The target is a hemerythrin family protein from Ferrovibrio, possibly a single domain of it.

Target sequence: MFTLTASMMTGIPQIDAEHRELVEIINTLAEAERHLRSEDAAAALERFRQELESHFQREEAHLESIRFPGLAAHGEHHVKTLDRLQMIRADSAAQTERPGGVATICFDELLRVVLKQDLEVVNWMADGNLRRK

Starting nanobody (VHH), numbered sequentially along the chain, as is the target: QVQLQESGGGLVQPGGSLRLSCIASGRISSNAGIGWFRQVPGKERTFVSGIPLRDGGTYYVNSVKGRFTISRDRAKNTVYLQMNSLKPEDTAVYYCAAIPRRTPDLYWGQGTQVTVSS

Modelled complex:
Amino acid sequence: MFTLTASMMTGIPQIDAEHRELVEIINTLAEAERHLRSEDAAAALERFRQELESHFQREEAHLESIRFPGLAAHGEHHVKTLDRLQMIRADSAAQTERPGGVATICFDELLRVVLKQDLEVVNWMADGNLRRK
Amino acid sequence: QVQLQESGGGLVQPGGSLRLSCIASGRISSNAGIGWFRQVPGKERTFVSGIPLRDGGTYYVNSVKGRFTISRDRAKNTVYLQMNSLKPEDTAVYYCAAIPRRTPDLYWGQGTQVTVSS
Repeated sequence: MFTLTASMMTGIPQIDAEHRELVEIINTLAEAERHLRSEDAAAALERFRQELESHFQREEAHLESIRFPGLAAHGEHHVKTLDRLQMIRADSAAQTERPGGVATICFDELLRVVLKQDLEVVNWMADGNLRRK
Repeated sequence: QVQLQESGGGLVQPGGSLRLSCIASGRISSNAGIGWFRQVPGKERTFVSGIPLRDGGTYYVNSVKGRFTISRDRAKNTVYLQMNSLKPEDTAVYYCAAIPRRTPDLYWGQGTQVTVSS
């Protein structure tokens, strides 16, 4: 069972709610993997990719509206993340030795988004409010 | 659309080497990466190796790690699979495939036969 800790919360309710929804999909994937339901696991992985892409689109629209100076770098990281998920999907049927299965990989990708990207935005907003007023 | 053209297959002895090429043309930028797959008659195509077009990483199934190397020549829009220390169990039709960023369906090349036999 995967969960997000308090230190992983951005403090932005919409973003934190979307992160929790993504974790729910990851746990569905983990359940399917534990029960060797390969079609359900593949469906959950595709659902995760689609919802993560939607999350990225909403985040990028918000970043544009507040003129976040790192929008281009954020967008590039999002494309790379989605590309990695597609490579993992293509790779997953041929490999059985990946630590913790595909659900663990998806959770690690979500943590990369939270720790590197979404928290950077929160920190910039806090810092920018002190400088741009 | 992306279009793929494979070459480089053939007959080789165990322990030998081959280099497969996949020339990509058309709409390449909408893809996450290029992969090599292989198919033995009566079985499904299985992943062998892949390379993302934007990220510099590489992916390999365990059975080919250390023997196969995937690489890309961006100037020629070509992905290579260098296959060394070939074994009879590597005998298959090898397919190049484009892996789209946003859809589940792969775009396949025509396939090239690799036969490893003494």

All structures and binding changes here are computational predictions, and none has been checked by experiment.

## Candidate 1: positions 54 and 99

The binder takes two substitutions, Arg54 to His in CDR2 and Ile99 to Ser in CDR3. Arg54 forms a salt bridge with the target's Glu76 and rests against Val79, while Ile99 lies against the target's Gln86 and Met87.

The modelled interface deteriorates sharply, and the starting design remains the baseline. No reliable binding pose emerges. Histidine is shorter than arginine and mostly uncharged, and serine offers little nonpolar surface, so either could be responsible.

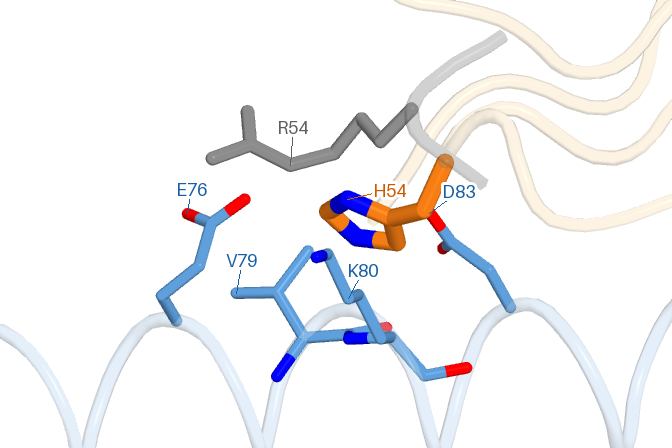
Arg54 to His laid onto the baseline pose near Glu76, Val79, Lys80 and Asp83, with the old side chain gray, the new one orange and target residues blue. Each close-up shows one of several predicted models, with close polar atoms joined by dashes; the text follows the consensus of the predictions, so the two can differ.

## Candidate 2: position 103

In CDR3, Thr103 to Asn changes a residue that makes a backbone hydrogen bond to the target's Gln86.

The modelled interface holds about level, so the baseline stays. Asn103 makes its backbone bond to the target's Arg89 instead, while the binder's Arg101 picks up one to Gln86 and loses touch with Val79. These exchanges may simply cancel out.

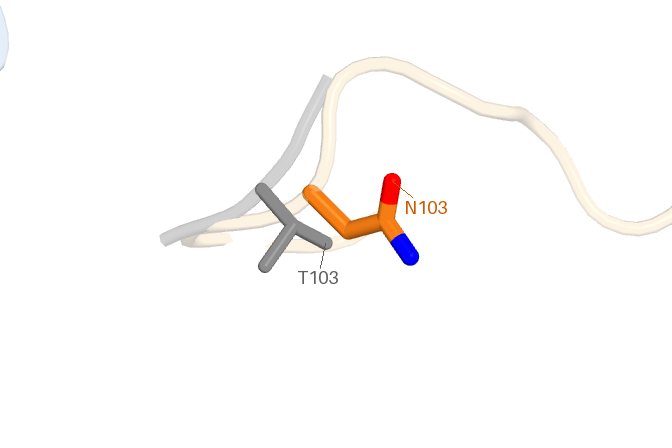
Thr103 to Asn, with no target residue near enough to be drawn.

## Candidate 3: positions 59 and 101

Tyr59 to Ser in CDR2 is paired with Arg101 to Ile in CDR3. The tyrosine sits against the target's Met87, and the arginine touches the target's Val79 and forms a salt bridge with Asp83.

Together they are expected to hurt badly, and neither is kept. The binder cannot be placed with confidence. Losing the aromatic ring and losing the positive charge are both plausible causes, which this pair cannot separate.

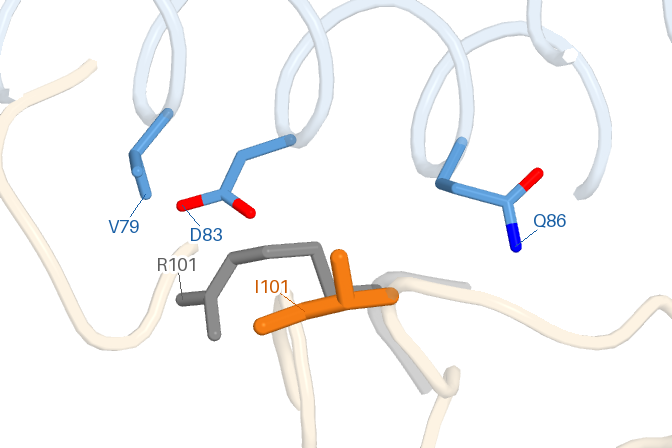
Arg101 to Ile beside the target's Val79, Asp83 and Gln86.

## Candidate 4: position 33

Gly33 to His adds a side chain in CDR1, where the glycine only grazes the target's Met87.

A large deterioration of the modelled interface follows, leaving the baseline as it is. No dependable pose is found. There may be no room for a ring so close to the target helix, or the loop may need glycine's backbone freedom.

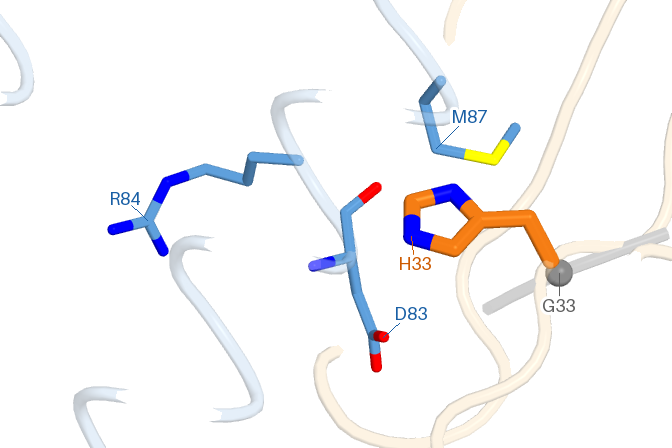
Gly33 to His laid onto the baseline pose, with the target's Asp83, Arg84 and Met87.

## Candidate 5: position 103

Thr103 to Ser removes a methyl group from the CDR3 residue whose backbone bond goes to the target's Gln86.

The modelled interface improves, and this candidate becomes the baseline. Ser103 keeps that bond. Elsewhere, the binder's Asn62 meets the target's Glu97 and its Arg101 reaches Leu82, while its Ala32 loses contact with Gln86. Serine adds no contact itself, so the smaller side chain perhaps lets the loop settle more comfortably.

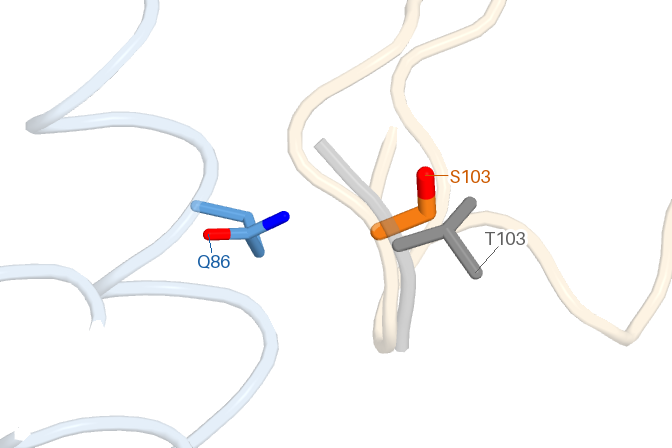
Thr103 to Ser next to the target's Gln86.

## Candidate 6: positions 51 and 103

Ile51 to Leu in CDR2 comes with Ser103 to Gly in CDR3. Ile51 is only marginally in contact with the target's Met87, and Ser103 holds the backbone bond to Gln86.

The pair is expected to make little difference and is not adopted. Leu51 is equally peripheral, while Gly103 makes backbone bonds to both Gln86 and Arg89 of the target. The binder's Ala32 regains Gln86, but its Asn62 loses a hydrogen bond to Glu97, its Arg101 leaves Val79 and Leu82, and its Arg102 sits near the like-charged Arg49. Position 103 appears able to hold the target through its backbone alone.

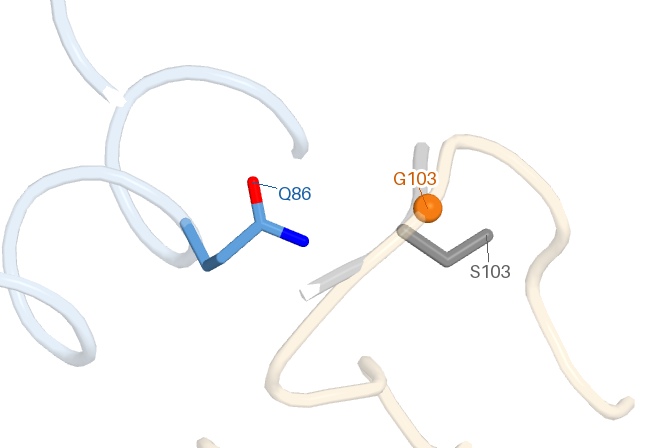
Ser103 to Gly next to the target's Gln86.

## Candidate 7: position 104

Pro104 to Arg alters a CDR3 residue that, in this baseline, only brushes the target's Glu46, Gln86 and Arg89.

This substitution is expected to hurt, so proline stays. Arg104 lies against the target's Arg89 and forms no salt bridge with Glu46. The binder's Tyr59 gains contact with Ile88, but its Arg101 and Arg102 lose their close fit with Val79 and Glu53, respectively. Placing a positive charge beside Arg89 is a likely cost.

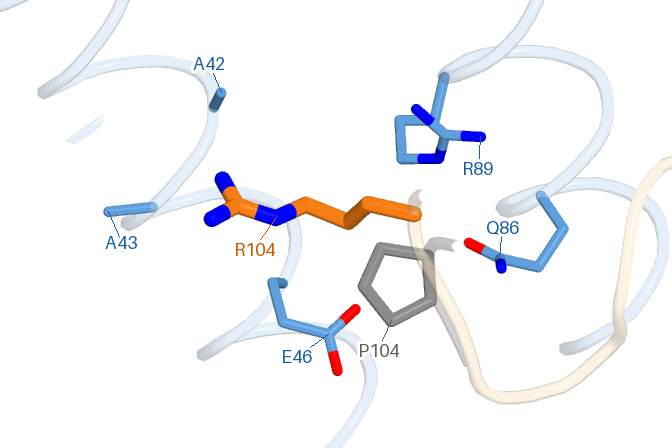
Pro104 to Arg among target residues including Glu46, Gln86 and Arg89.

## Candidate 8: positions 54 and 55

Two CDR2 neighbours change, Arg54 to Gln and Asp55 to Ser. In the current baseline Arg54 rests on the target's Val79, and Asp55 forms a salt bridge with Arg84.

The modelled interface deteriorates, and both substitutions are dropped. The pose shifts, with Gln54 still on Val79 and Ser55 hydrogen bonding to the target's Asp83. The binder's Asn31 and Ile99 gain backbone bonds to Gln86, its Pro52 takes over from Ala32 against Asp83, and its Asn62 loses Glu97. The new contacts may not repay the lost link to Arg84, though the blame cannot be assigned to either substitution alone.

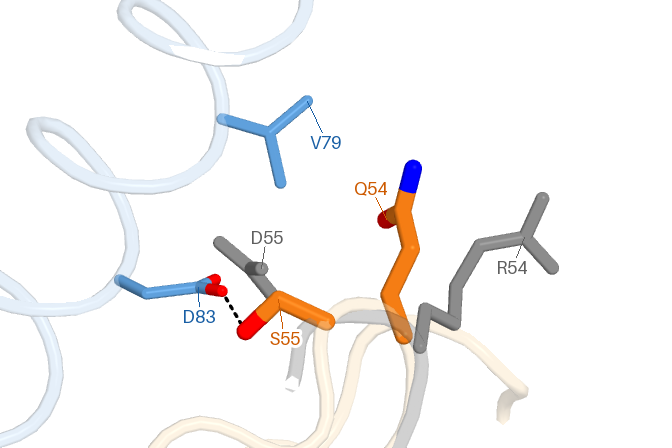
Arg54 to Gln and Asp55 to Ser, with the old binder laid onto the new pose near the target's Val79 and Asp83.

## Candidate 9: positions 52 and 55

Pro52 to Leu and Asp55 to Gln both fall in CDR2. The proline touches the target's Met87, and the aspartate pairs with Arg84.

With these two the modelled interface improves, and both enter the baseline. Leu52 spreads across the target's Asp83, Arg84 and Met87. Gln55 hydrogen bonds to Arg84, lies along Lys80 and bonds to the backbone of that lysine. The binder's Phe47 gains Met87 and its Arg54 gains Glu76, while its Arg101 and Arg102 ease away from Leu82 and Glu53. The longer side chains probably cover the helix well enough to outweigh the lost salt bridge, but their separate shares are unknown.

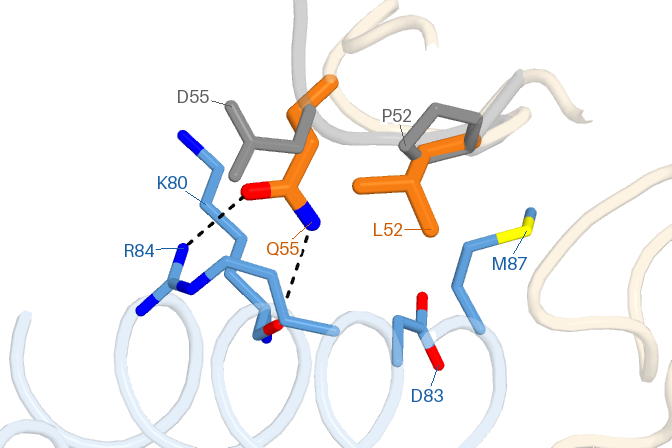
Pro52 to Leu and Asp55 to Gln against the target's Lys80, Asp83, Arg84 and Met87.

## Candidate 10: position 50

Gly50 to Phe introduces an aromatic ring in CDR2, at a residue in faint contact with the target's Met87.

It is expected to hurt severely and is discarded. The prediction settles on no trustworthy pose. The binder's Phe47, Leu52, Tyr59 and Ile99 already surround Met87, so the ring may fill space that the methionine needs.

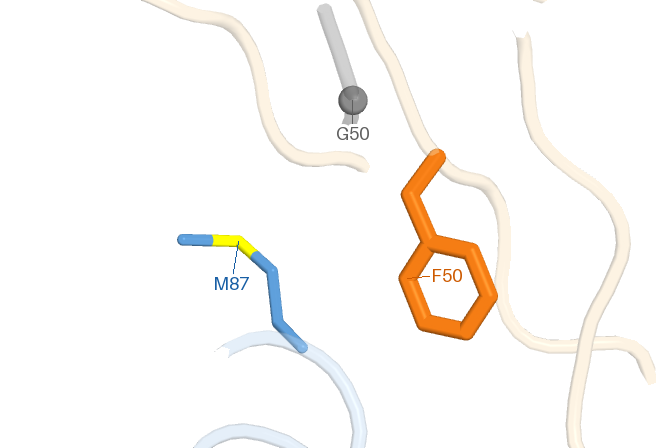
Gly50 to Phe beside the target's Met87.

## Candidate 11: position 99

Ile99 to Leu moves the branch point of a CDR3 side chain that touches the target's Gln86, Met87 and Ala90.

The modelled interface is essentially unchanged, and isoleucine is retained. Leu99 keeps Met87 and Ala90 but gives up Gln86, and the binder's Pro104 gains contact with Glu46. Nonpolar bulk of this size seems to matter more here than exact shape.

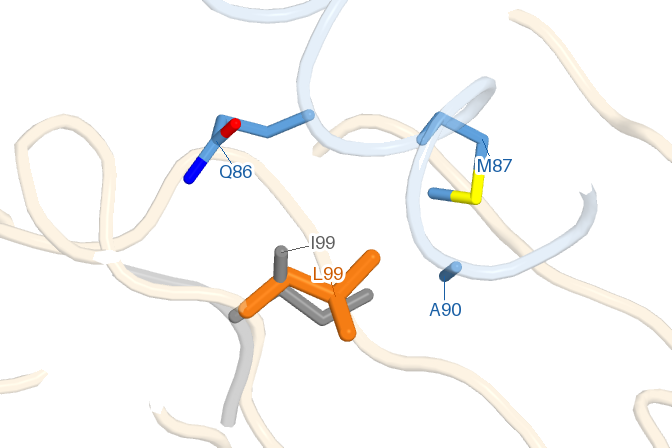
Ile99 to Leu with the target's Gln86, Met87 and Ala90.

## Candidate 12: position 59

Tyr59 to Leu replaces the CDR2 ring that lies against the target's Met87.

Here the modelled interface deteriorates, so the baseline keeps its tyrosine. Leu59 still touches Met87 and also reaches the target's Asp91, so the contacts alone do not explain the result. A flat aromatic face may suit the methionine better than a branched chain does.

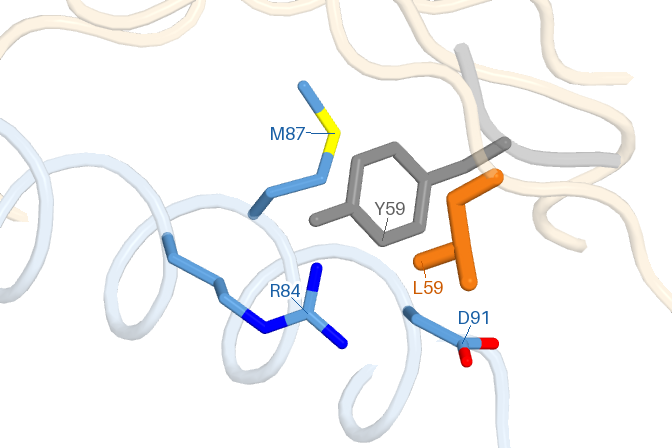
Tyr59 to Leu near the target's Arg84, Met87 and Asp91.

## Candidate 13: positions 32 and 101

Ala32 to Asp in CDR1 accompanies Arg101 to Leu in CDR3. Both original residues touch the target's Asp83, the arginine forming a salt bridge with it and also resting on Val79.

The combination is expected to hurt greatly and is not carried forward. The pose becomes too uncertain to read. A positive partner for Asp83 disappears just as a negative charge arrives beside it, and either change could do damage.

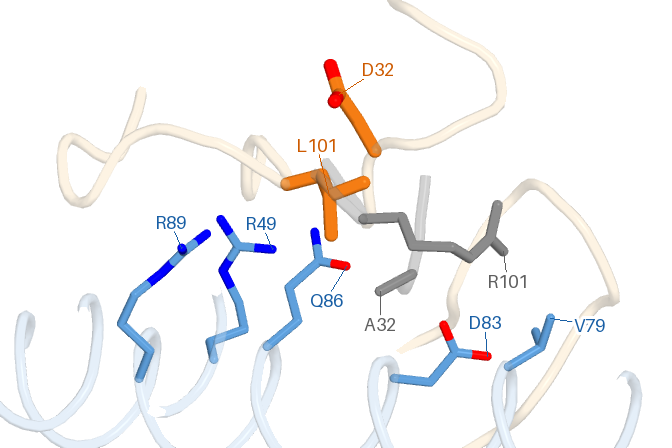
Ala32 to Asp and Arg101 to Leu, with target residues including Val79, Asp83 and Gln86.

## Candidate 14: positions 100 and 101

This candidate combines Pro100 to Leu and Arg101 to Glu in CDR3. Pro100 makes a backbone hydrogen bond to the target's Gln86, and Arg101 contacts Val79 and pairs with Asp83.

The modelled interface deteriorates steeply, and the baseline stands. No credible arrangement of the complex is obtained. Glutamate would be expected to repel Asp83, and removing the proline may also loosen the loop.

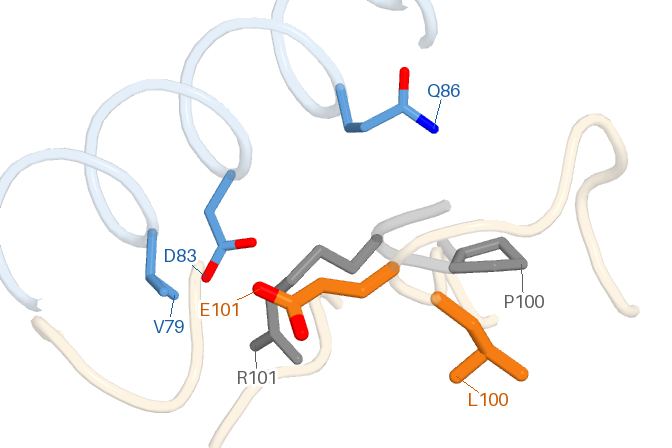
Pro100 to Leu and Arg101 to Glu laid onto the baseline pose, by the target's Val79, Asp83 and Gln86.

## Candidate 15: position 101

Arg101 to Leu now appears alone, replacing the CDR3 side chain that contacts the target's Val79 and forms the salt bridge with Asp83.

Even by itself it is expected to hurt badly, so arginine stays. Again the binder finds no reliable placement. Leucine could supply nonpolar contact but cannot pair with Asp83, which points to that salt bridge as an anchor. Losing the arginine could be enough to account for candidates 3, 13 and 14, leaving their other substitutions unjudged.

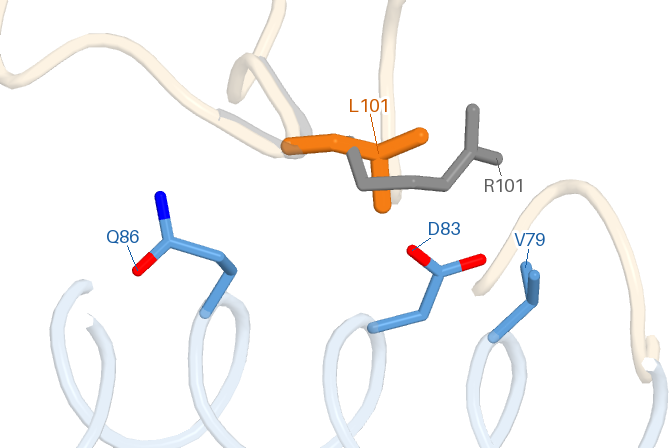
Arg101 to Leu laid onto the baseline pose, by the target's Val79, Asp83 and Gln86.

## Candidate 16: positions 51 and 59

Ile51 to Thr and Tyr59 to Lys both change CDR2. The isoleucine just skims the target's Met87, whereas the tyrosine sits firmly against it.

The modelled interface deteriorates by a wide margin, and neither is adopted. There is no well-defined pose to inspect. Lysine puts a flexible, charged chain where a ring covered Met87, and threonine might weaken the loop's internal support. The two effects cannot be told apart.

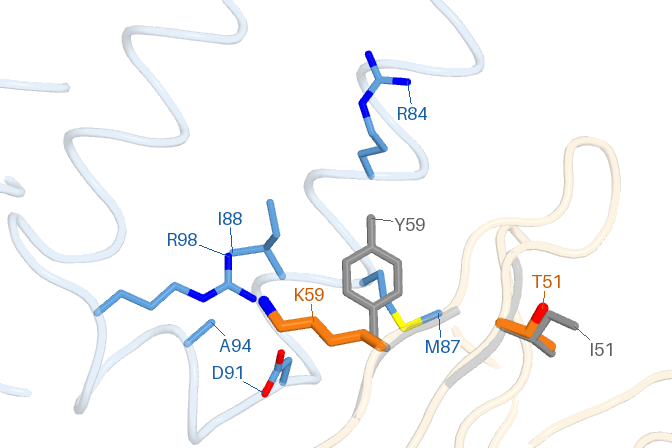
Ile51 to Thr and Tyr59 to Lys laid onto the baseline pose, with target residues including Arg84, Met87, Ile88 and Asp91.

## Candidate 17: position 104

Pro104 to Leu changes a CDR3 residue that now rests against the target's Arg89.

The substitution is expected to help and joins the baseline. Leu104 touches both Arg89 and Ala90 of the target. In the binder's framework, Phe37 meets Ala94 and Phe47 forms a backbone-to-backbone hydrogen bond with it, while Ala32 gains the Gln86 contact that Ile99 loses. Leucine probably suits Ala90 and the nonpolar stem of Arg89, without the like charge that arginine brought here.

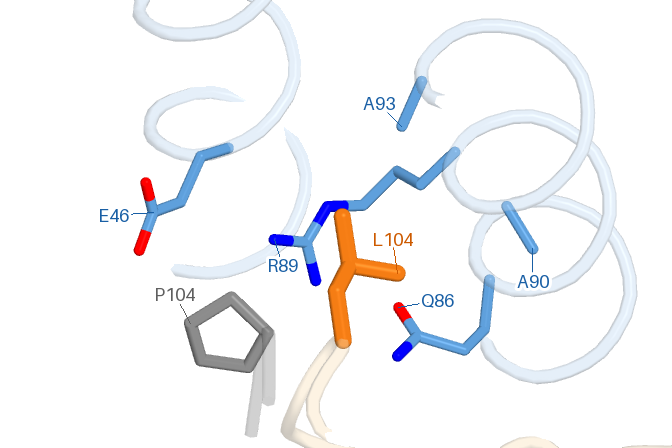
Pro104 to Leu among target residues including Gln86, Arg89, Ala90 and Ala93.

## What the predictions favor

The best design is candidate 17, carrying Pro52 to Leu, Asp55 to Gln, Thr103 to Ser and Pro104 to Leu. Its modelled interface is confidently placed and greatly improved over the start.

Final sequence: QVQLQESGGGLVQPGGSLRLSCIASGRISSNAGIGWFRQVPGKERTFVSGILLRQGGTYYVNSVKGRFTISRDRAKNTVYLQMNSLKPEDTAVYYCAAIPRRSLDLYWGQGTQVTVSS

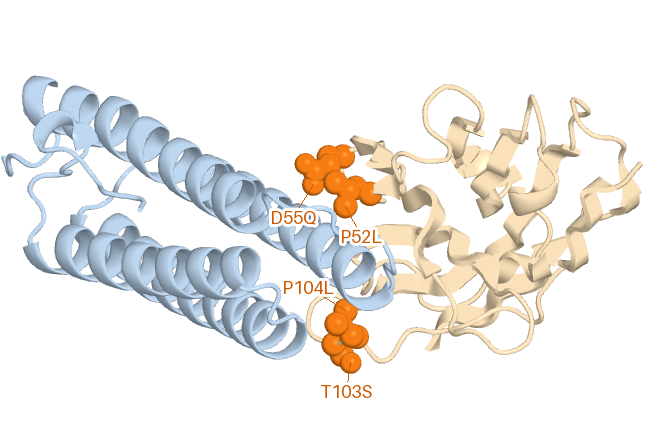
The final complex, with the target pale blue, the binder pale orange and the side chains that differ from the start as orange spheres.

The predictions favor a binder that follows the target helix from Glu76 to Ala94, with a positive partner for Asp83 and nonpolar cover for Met87. Binder Arg101 supplies the charge, and every candidate lacking it loses a reliable pose. Around Met87, the preferred set is aromatic Phe47 and Tyr59, Leu52, and isoleucine or leucine at 99.

Toward one end of the helix, binder Gln55 bonds with the target's Lys80 and Arg84, and Arg54 pairs with Glu76, though neither is tested alone. Toward the other, uncharged Leu104 covers Arg89 and Ala90, and the framework phenylalanines meet Ala94. Between them, binder positions 100 and 103 hold Gln86 through backbone bonds, with a small residue such as serine preferred at 103. Binder Arg102, never varied, pairs with the target's Glu53 but lies near the like-charged Arg49.

The predictions argue against bulky rings in place of binder Gly33 or Gly50, against giving up Arg101 or the ring of Tyr59, and against a positive charge at 104 beside the target's Arg89.